# Reading a Ferredoxin Surface: Greasy Patch, Charged Rim

Imagine a surface that asks for two kinds of chemistry at once. Its middle is greasy, built from isoleucine, leucine, valine, proline and phenylalanine, and close by sit acids, a lysine and exposed loop backbone that want polar partners. A binder has to bury oily side chains without leaving charges unsatisfied, and most of the site is loop rather than flat strand.

That surface belongs to the ferredoxin subunit of a non-heme iron oxygenase from Alicyclobacillaceae, a type of protein that passes electrons to its oxygenase. The binder is a nanobody, which reaches the target mainly through two loops, CDR2 and CDR3. Every structure here was computed, and so was every verdict on whether a swap helped, hurt or left binding alone; nothing was measured.

Target sequence: MTWIPIGKETEVPLAEMKRFTVEDTDIAVYHLNKGWYASIDLCTHQDCSLVEGEIENEEIVCPCHGGAFNIVTGKATRMPCVAPVETFPIRVVNGLIEVDFT

Starting nanobody: QVQLQESGGGLVQAGGSLRLSCAASGRSISSYTMGWFRQAPGKEREFVAAIFRFRGKTNYADSVKGRFTISRDNAKNTVYLQMNSLKPEDTAVYYCAASGYSLSDLTKLYWGQGTQVTVSS

The predicted pose of the binder on its target:
Amino acid sequence: MTWIPIGKETEVPLAEMKRFTVEDTDIAVYHLNKGWYASIDLCTHQDCSLVEGEIENEEIVCPCHGGAFNIVTGKATRMPCVAPVETFPIRVVNGLIEVDFT
Amino acid sequence: QVQLQESGGGLVQAGGSLRLSCAASGRSISSYTMGWFRQAPGKEREFVAAIFRFRGKTNYADSVKGRFTISRDNAKNTVYLQMNSLKPEDTAVYYCAASGYSLSDLTKLYWGQGTQVTVSS
Repeated sequence: MTWIPIGKETEVPLAEMKRFTVEDTDIAVYHLNKGWYASIDLCTHQDCSLVEGEIENEEIVCPCHGGAFNIVTGKATRMPCVAPVETFPIRVVNGLIEVDFT
Repeated sequence: QVQLQESGGGLVQAGGSLRLSCAASGRSISSYTMGWFRQAPGKEREFVAAIFRFRGKTNYADSVKGRFTISRDNAKNTVYLQMNSLKPEDTAVYYCAASGYSLSDLTKLYWGQGTQVTVSS
């Protein structure tokens, strides 16, 4: 496990989400009541950003085509999304958001 | 551009096993999230299994979880789908797919040509 700091906890208030770019990869970070979650931010091949969509319960709704994924598991939950997105372990330590890409 | 070629399909009795292979050329599979999809006659192409680009974690459709295993061999530039406990409802053309980011938009994936799997009762 290799935790990489990507930003400050205060950049993502409760119920919000934000894109962070780490080593040329865009990561979506979600601050939910149940905790912090992270996934790839791109819904399709650079056409859509998940953080520009809407959080509905524990799902992220893609702004381009209305498909959705479960934020916790990455599983597709709403057409036209049929395949999962990659998720990453995430934690907050000493006010910093850290993600594990290994 | 990555090019994908599936093999290993065929006719098998219910309860049997098959291993599908997806040989990649042109680019290393380590640069992609790799997946398997399937399409039965008259149905939409559906997700089966993925192995993710960054962490190498796997994800499965509920209908195949516990029976199918996706894996990759970066040295051979090949992705596999081990299919056990096959059922007649697994009958379909199986397609290998690749994406640098997400498998979620089927129109933006690199696809193989497909290999037919037929499970007889």

Residues are numbered straight along each chain, not by an antibody scheme. Each round was compared with the reference, meaning the best design so far.

## CDR2 and CDR3 on the greasy patch

Round one paired Phe54→Thr + Ser104→Met. In CDR2, Phe54 lay against the target's Thr25, Ile40, Glu86 and Phe88, and its backbone hydrogen-bonded to Glu86. In CDR3, Ser104 rested on the target's Phe69. Bottom line on Phe54→Thr + Ser104→Met: much poorer predicted binding, so the reference stayed. The model found no placement it could trust for either new residue. Threonine is far smaller than phenylalanine and probably left much of that greasy surface uncovered.

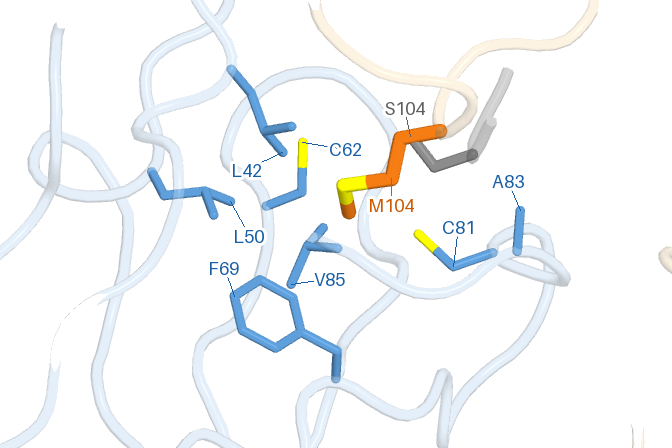
Ser104→Met, with the old side chain gray, the new one orange and target residues, including Phe69, Cys81 and Ala83, in blue. Each close-up shows one of several predicted models, with close polar atoms joined by dashes; some don't hold up in repeat predictions, and the text doesn't count them.

Round two stayed in CDR3 with Asp105→Tyr + Leu106→Pro. Asp105 had sat against the target's Thr44, and Leu106 against its Val82. The binder was changed by Asp105→Tyr + Leu106→Pro, and what followed for predicted binding was impairment. The reference was kept. Neither newcomer could be placed reliably. Proline stiffens a backbone, so it may have disturbed the loop, though tyrosine could share the blame.

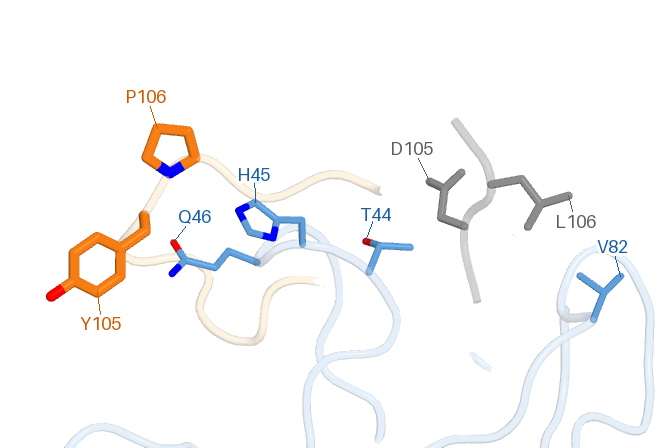
Asp105→Tyr and Leu106→Pro laid onto the earlier design's pose, near target residues Thr44, His45, Gln46 and Val82.

Round three took two CDR3 positions with no steady contact to the target: Ser99→Asn + Thr107→Ser. The binder bearing Ser99→Asn + Thr107→Ser was predicted to perform about like the reference, and was not carried forward. The new residues made no steady contact either, which probably explains why so little changed.

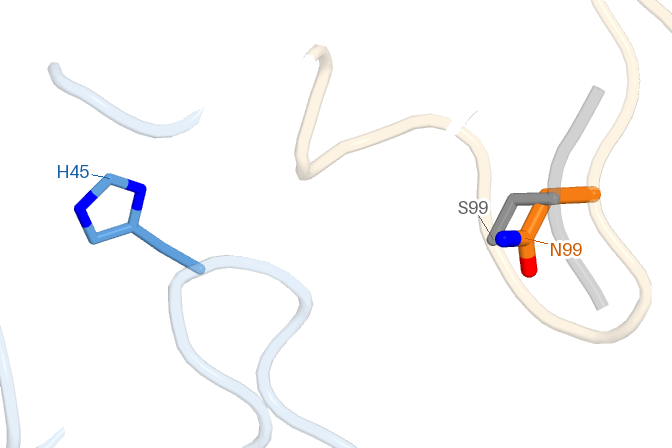
Ser99→Asn, with the target's His45 drawn.

Round four returned to CDR2 with Arg55→Phe + Asn59→Val. Arg55 was busy: a salt bridge to the target's Asp100, a backbone hydrogen bond to Glu86, and packing against Phe88, Pro89, Phe101 and Thr102. Asn59 leaned on Pro84. Swapping in Arg55→Phe + Asn59→Val was predicted to leave the nanobody a far weaker binder, and the reference held. No dependable pose emerged for either residue. Phenylalanine carries no charge, so it could not have replaced the salt bridge to Asp100, a likely part of the loss.

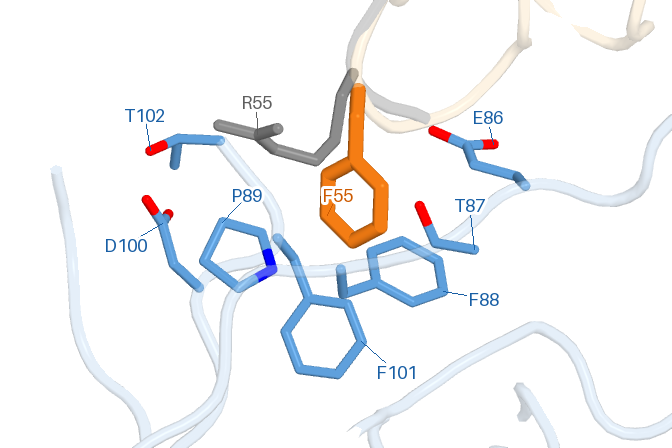
Arg55→Phe laid onto the earlier design's pose, beside target residues Glu86, Phe88, Pro89, Asp100, Phe101 and Thr102.

## The CDR3 tip and the CDR2 aromatics

Round five joined Ser31→Glu in CDR1 to Tyr101→Phe in CDR3. Ser31 had no steady contact; Tyr101 packed against the target's Leu42. With Ser31→Glu + Tyr101→Phe introduced, what we saw was tighter predicted binding, and this design became the new reference. Phe101 now covered both Ile40 and Leu42, while Glu31 still touched nothing. Away from the swaps, the salt bridge from the binder's Asp62 to the target's Lys75 disappeared. An aromatic ring suits two greasy neighbors, but the pair was never split, so the gain cannot be assigned.

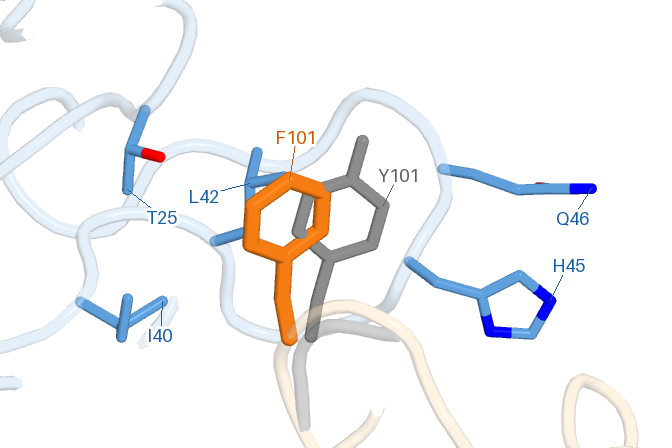
Tyr101→Phe, with target residues Thr25, Ile40, Leu42, His45 and Gln46.

Round six combined Phe54→Tyr + Gly56→Glu + Leu109→Ile. Phe54 held the same contacts as in round one. Gly56 only grazed the target's Glu86, and Leu109, late in CDR3, had no steady contact. Think of Phe54→Tyr + Gly56→Glu + Leu109→Ile as a steep downgrade to predicted binding; the reference was unchanged. The model was unsure where all three new residues belonged. Glu56 would bring a second negative charge near Glu86, and repulsion is a plausible cost, though the other two swaps remain suspects.

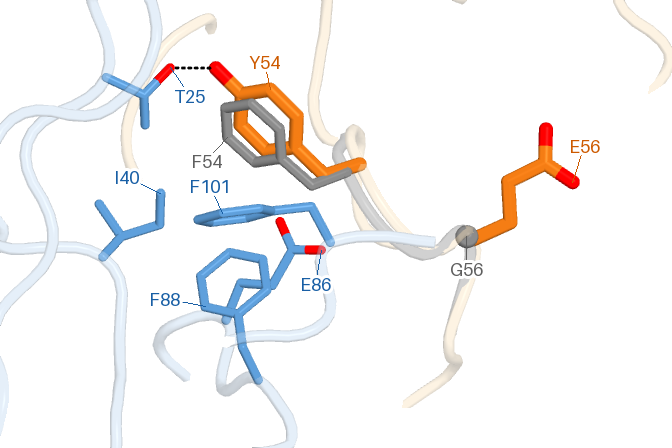
Phe54→Tyr and Gly56→Glu, with target residues Thr25, Ile40, Glu86, Phe88 and Phe101.

Round seven changed CDR3 alone, with Ser99→Ile + Ser104→Ile + Lys108→Glu. Ser99 touched nothing steadily. Ser104 now packed on the target's Phe69 and Cys81, and its side chain hydrogen-bonded to the backbone of Ala83. Lys108 brushed His45. Bottom line on Ser99→Ile + Ser104→Ile + Lys108→Glu: poorer predicted binding, and no change of reference. The whole pose shifted. Ile99 just reached Ala83, while Ile104 and Glu108 held no steady contact. The binder's Leu106 lost Val82, even as Phe37, Asp62 and Leu103 picked up contacts. Isoleucine cannot hydrogen-bond through its side chain as Ser104 had, which may have contributed.

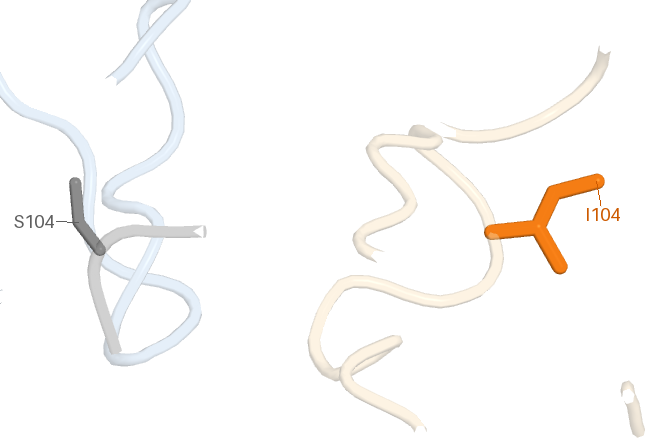
Ser104→Ile, with the old binder laid onto the new pose and no target residue close enough to be drawn.

Round eight brought Phe54→Asn + Ser102→His + Leu103→Ile. Phe54 still covered Thr25, Ile40, Glu86 and Phe88. The side chain of Ser102 hydrogen-bonded to the backbone of the target's Cys43, and Leu103 skimmed Ala83. The binder was changed by Phe54→Asn + Ser102→His + Leu103→Ile, and what followed for predicted binding was severe impairment. The reference stood. None of the three settled into a believable position. Asparagine is small and polar, a probable mismatch for the greasy surface Phe54 had covered.

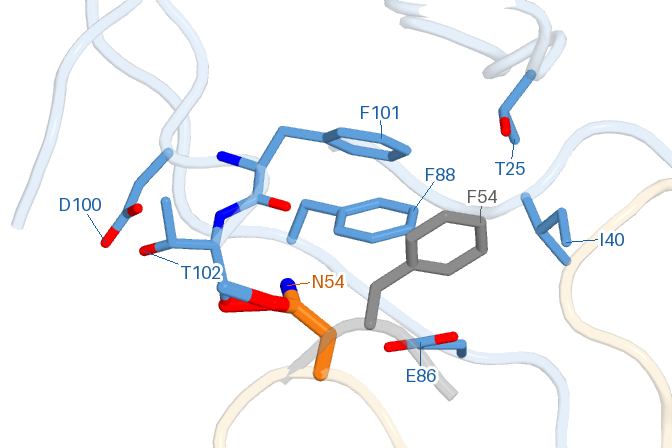
Phe54→Asn, with target residues including Thr25, Ile40, Glu86 and Phe88.

Round nine set Phe52→Trp + Asn59→Thr + Ser104→Arg together. Phe52, in CDR2, packed on the target's Pro84, Val85 and Glu86; Asn59 touched Pro84; Ser104 kept its contacts with Phe69, Cys81 and Ala83. The binder bearing Phe52→Trp + Asn59→Thr + Ser104→Arg was predicted to underperform the reference badly, and was dropped. Again the new side chains had no trustworthy placement. Arginine puts bulk and charge where a small serine had met Phe69, a likely burden, but the round cannot single it out.

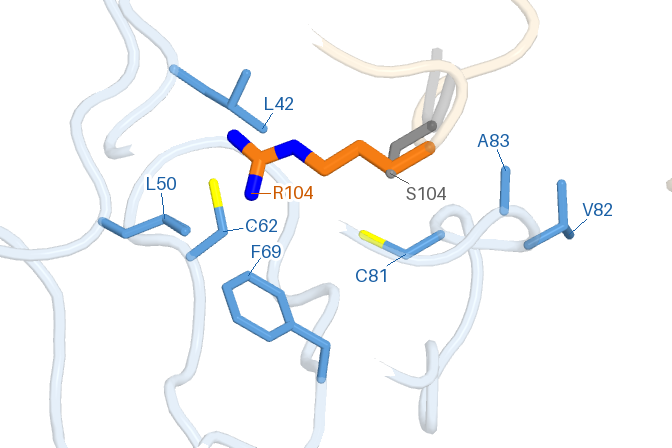
Ser104→Arg, with target residues including Leu42, Phe69, Cys81, Val82 and Ala83.

## Arg55, Phe52 and the ring at 101

Round ten matched Arg55→His with Phe101→Asp. Arg55 had its salt bridge to Asp100 and its wide set of neighbors; Phe101 covered Ile40 and Leu42. Swapping in Arg55→His + Phe101→Asp was predicted to leave the nanobody a weaker binder, and the reference remained. His55 kept the backbone hydrogen bond to Glu86 and much of the packing, and its side chain hydrogen-bonded to the backbone of Asp100 and Thr102, but the salt bridge was gone. Asp101 scarcely met Ile40 and lost Leu42. Phe37 regained Ala83, and Asp62 regained Lys75. A charged aspartate is a poor match for two greasy residues, which probably outweighed those gains.

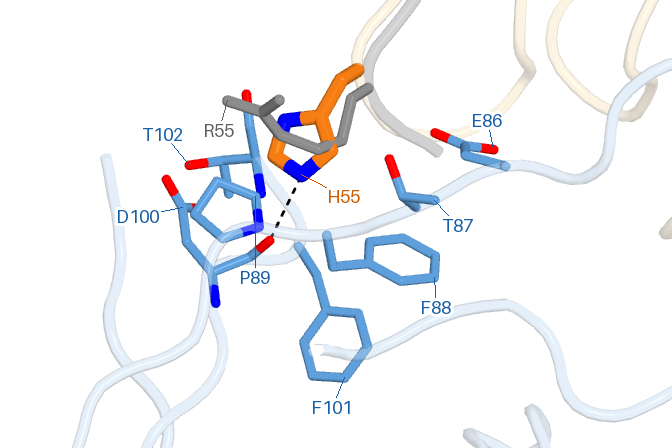
Arg55→His, with target residues Glu86, Phe88, Pro89, Asp100, Phe101 and Thr102 among those drawn.

Round eleven combined Phe52→Trp + Leu109→Ile. Phe52 packed on Pro84, Val85 and Glu86, and Leu109 had no steady partner. With Phe52→Trp + Leu109→Ile introduced, what we saw was far looser predicted binding, so the reference carried on. Neither residue could be positioned with confidence. Tryptophan is larger than phenylalanine and may not have fitted, though Ile109 came along too.

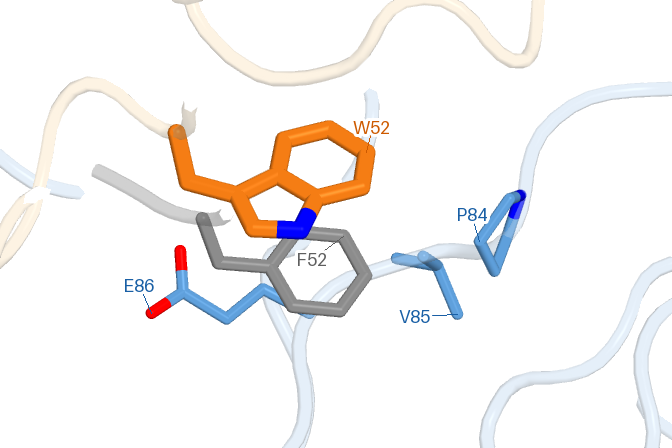
Phe52→Trp, with target residues Pro84, Val85 and Glu86.

Round twelve offered Phe101→Tyr + Leu109→Asn. Phe101 lay on Ile40 and Leu42; Leu109 contacted nothing steadily. Think of Phe101→Tyr + Leu109→Asn as an upgrade to predicted binding, and as the new reference. Tyr101 kept both greasy contacts and Asn109 still made none. Nearby, Ser104 gained packing on Ala83 and a side-chain hydrogen bond to the backbone of Val82. Those extra contacts may have helped, but they do not reveal which swap mattered.

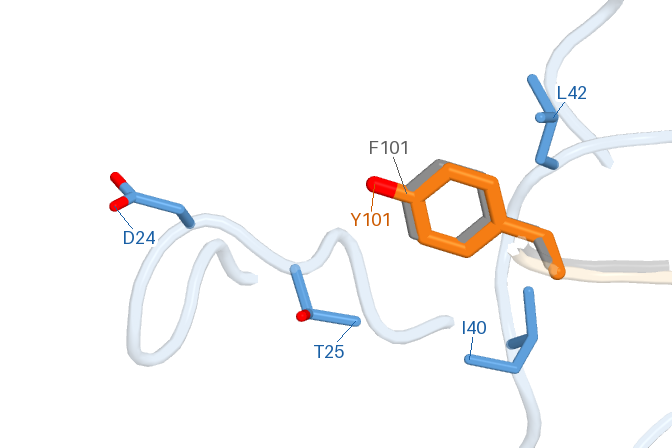
Phe101→Tyr, with target residues Asp24, Thr25, Ile40 and Leu42.

## The middle of CDR3 and its neighbors

Round thirteen placed Ser102→Val beside Ser104→Met. Ser102 lightly touched the target's Thr44 and Val85. Ser104 packed on Thr44, Phe69 and Ala83, with side-chain hydrogen bonds to the backbone of Val82 and Ala83. Bottom line on Ser102→Val + Ser104→Met: poorer predicted binding, with the reference retained. Val102 packed on Phe69 and Val85, and Met104 on Thr44 and His45. Asp105 traded Thr44 for Val82, which Leu106 gave up. The contacts were reshuffled without showing which swap did the harm.

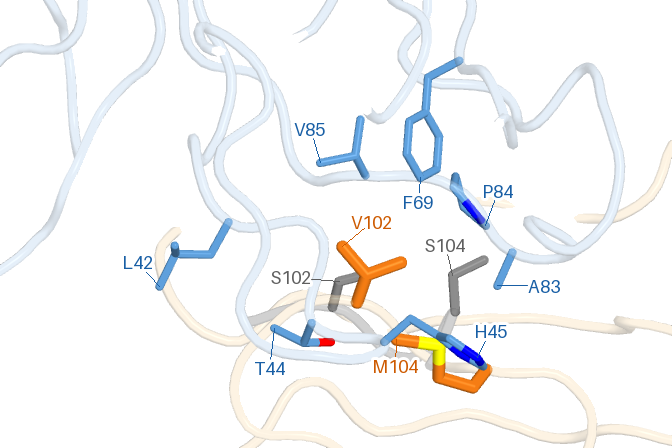
Ser102→Val and Ser104→Met, with target residues including Thr44, His45, Phe69, Ala83 and Val85.

Round fourteen paired Asn59→Arg + Asp105→Glu. Asn59 rested on Pro84, Asp105 on Thr44. The binder was changed by Asn59→Arg + Asp105→Glu, and what followed for predicted binding was impairment; the reference survived. Arg59 still packed on Pro84, but Glu105 hardly reached Thr44, and Ser104 lost Ala83. Glutamate has aspartate's charge on a longer side chain, and the extra length may have fitted less well.

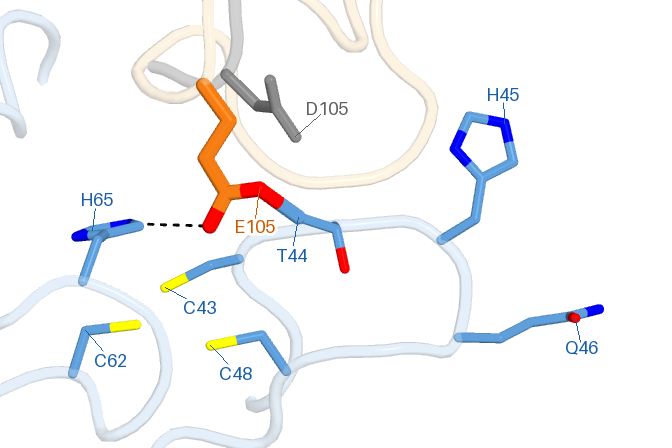
Asp105→Glu, with target residues including Cys43, Thr44, His45 and Gln46.

Round fifteen held Thr33→Leu + Lys57→Arg + Asn109→Val. Thr33, in CDR1, grazed Glu86; Lys57 and Asn109 had no steady contact. The binder bearing Thr33→Leu + Lys57→Arg + Asn109→Val was predicted to fall far short of the reference, which was left in place. No reliable pose came back for the new residues, and the earlier contacts were too sparse to explain so large a drop.

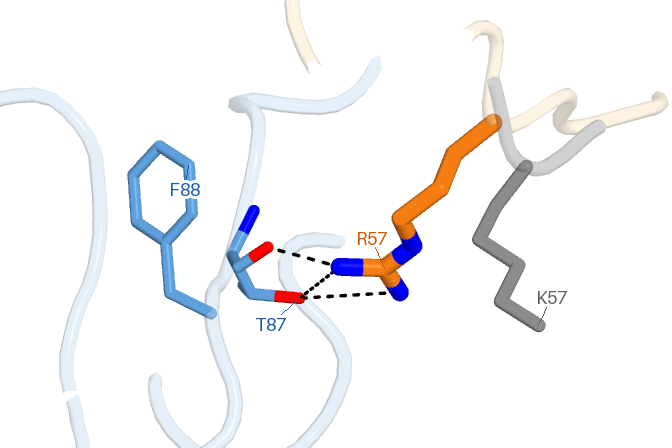
Lys57→Arg, with target residues Thr87 and Phe88.

Round sixteen grouped Ser99→Asn + Ser102→Val + Thr107→Gly. Only Ser102 met the target, brushing Thr44 and Val85. Swapping in Ser99→Asn + Ser102→Val + Thr107→Gly was predicted to leave the nanobody a stronger binder, and it became the new reference. Val102 now packed on Ile40, Leu42, Thr44 and Val85. Tyr101 moved to Thr25, its side chain hydrogen-bonding to the backbone of Asp24, and Phe47 gained Val82. Ser104 lost Ala83 and both hydrogen bonds. Greasy valine among greasy neighbors is a reasonable explanation, but the three swaps arrived together.

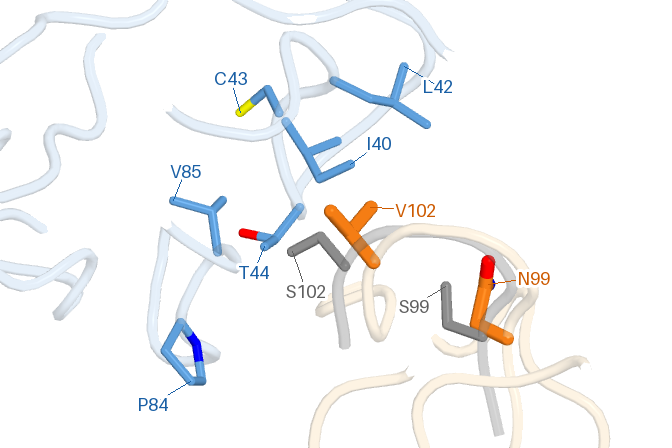
Ser102→Val and Ser99→Asn, with target residues including Ile40, Leu42, Thr44 and Val85.

Round seventeen joined Tyr101→Phe + Ser104→Leu. Tyr101 had its packing on Thr25 and its hydrogen bond to the Asp24 backbone; Ser104 just touched Thr44. With Tyr101→Phe + Ser104→Leu introduced, what we saw was looser predicted binding, and the reference did not change. Phe101 kept Thr25, Leu104 packed on Thr44, and Leu106 let go of Gln46. Phenylalanine lacks the hydroxyl needed for that hydrogen bond, a likely share of the cost.

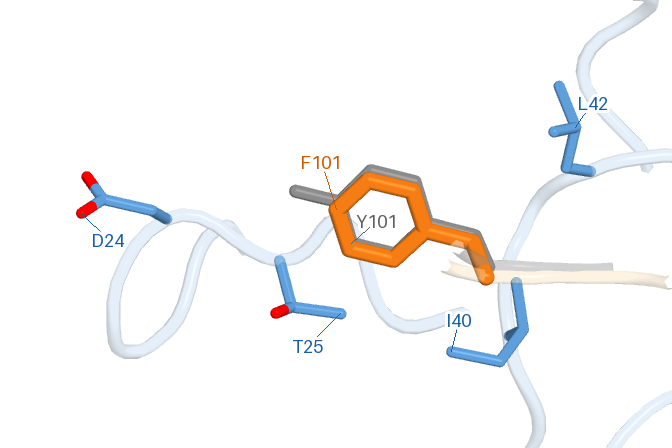
Tyr101→Phe, with target residues Asp24, Thr25, Ile40 and Leu42.

## The assembled interface

The best design was the one from round sixteen, predicted to bind far better than the starting nanobody. It differs by Ser31→Glu, Ser99→Asn, Ser102→Val, Thr107→Gly and Leu109→Asn; position 101 ended as the tyrosine it began with.

Final nanobody: QVQLQESGGGLVQAGGSLRLSCAASGRSISEYTMGWFRQAPGKEREFVAAIFRFRGKTNYADSVKGRFTISRDNAKNTVYLQMNSLKPEDTAVYYCAANGYVLSDLGKNYWGQGTQVTVSS

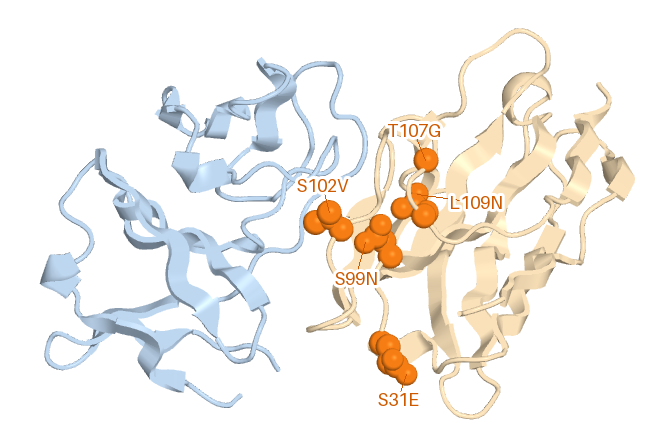
The whole final complex, target pale blue and binder pale orange, with side chains that differ from the start as orange spheres.

## What this target wants from a binder

The predictions favor two phenylalanines in CDR2. Phe54 covers Thr25, Ile40, Glu86 and Phe88, and threonine, tyrosine and asparagine there all came with large predicted losses. Phe52 covers Pro84, Val85 and Glu86, and tryptophan fared just as badly twice. Beside them, Arg55 answers the acid at Asp100; phenylalanine and histidine both lost that salt bridge in weaker designs. All these swaps had company, so the pattern is suggestive rather than proven.

In CDR3, position 101 favors an aromatic ring. Tyrosine adds a hydrogen bond to Asp24 in the final pose, yet phenylalanine appeared in one better and one worse design. Position 102 seems to welcome a modest greasy side chain toward Ile40, Leu42 and Val85, although valine also sat in a weaker pair. Asp105 is best kept: in the final model it packs on and hydrogen-bonds with Thr44, and its side chain reaches the backbone of Val82 and Ala83. Tyrosine and glutamate there both sat in weaker designs.

What should be avoided? Larger side chains at 104 are a poor bet, since methionine, isoleucine, arginine and leucine all appeared in losing combinations. So is an acid facing Ile40 and Leu42, or one added close to Glu86. Positions that touch nothing still deserve care: at 109, asparagine came with a gain, while isoleucine and valine came only with large losses, and the contacts do not say why.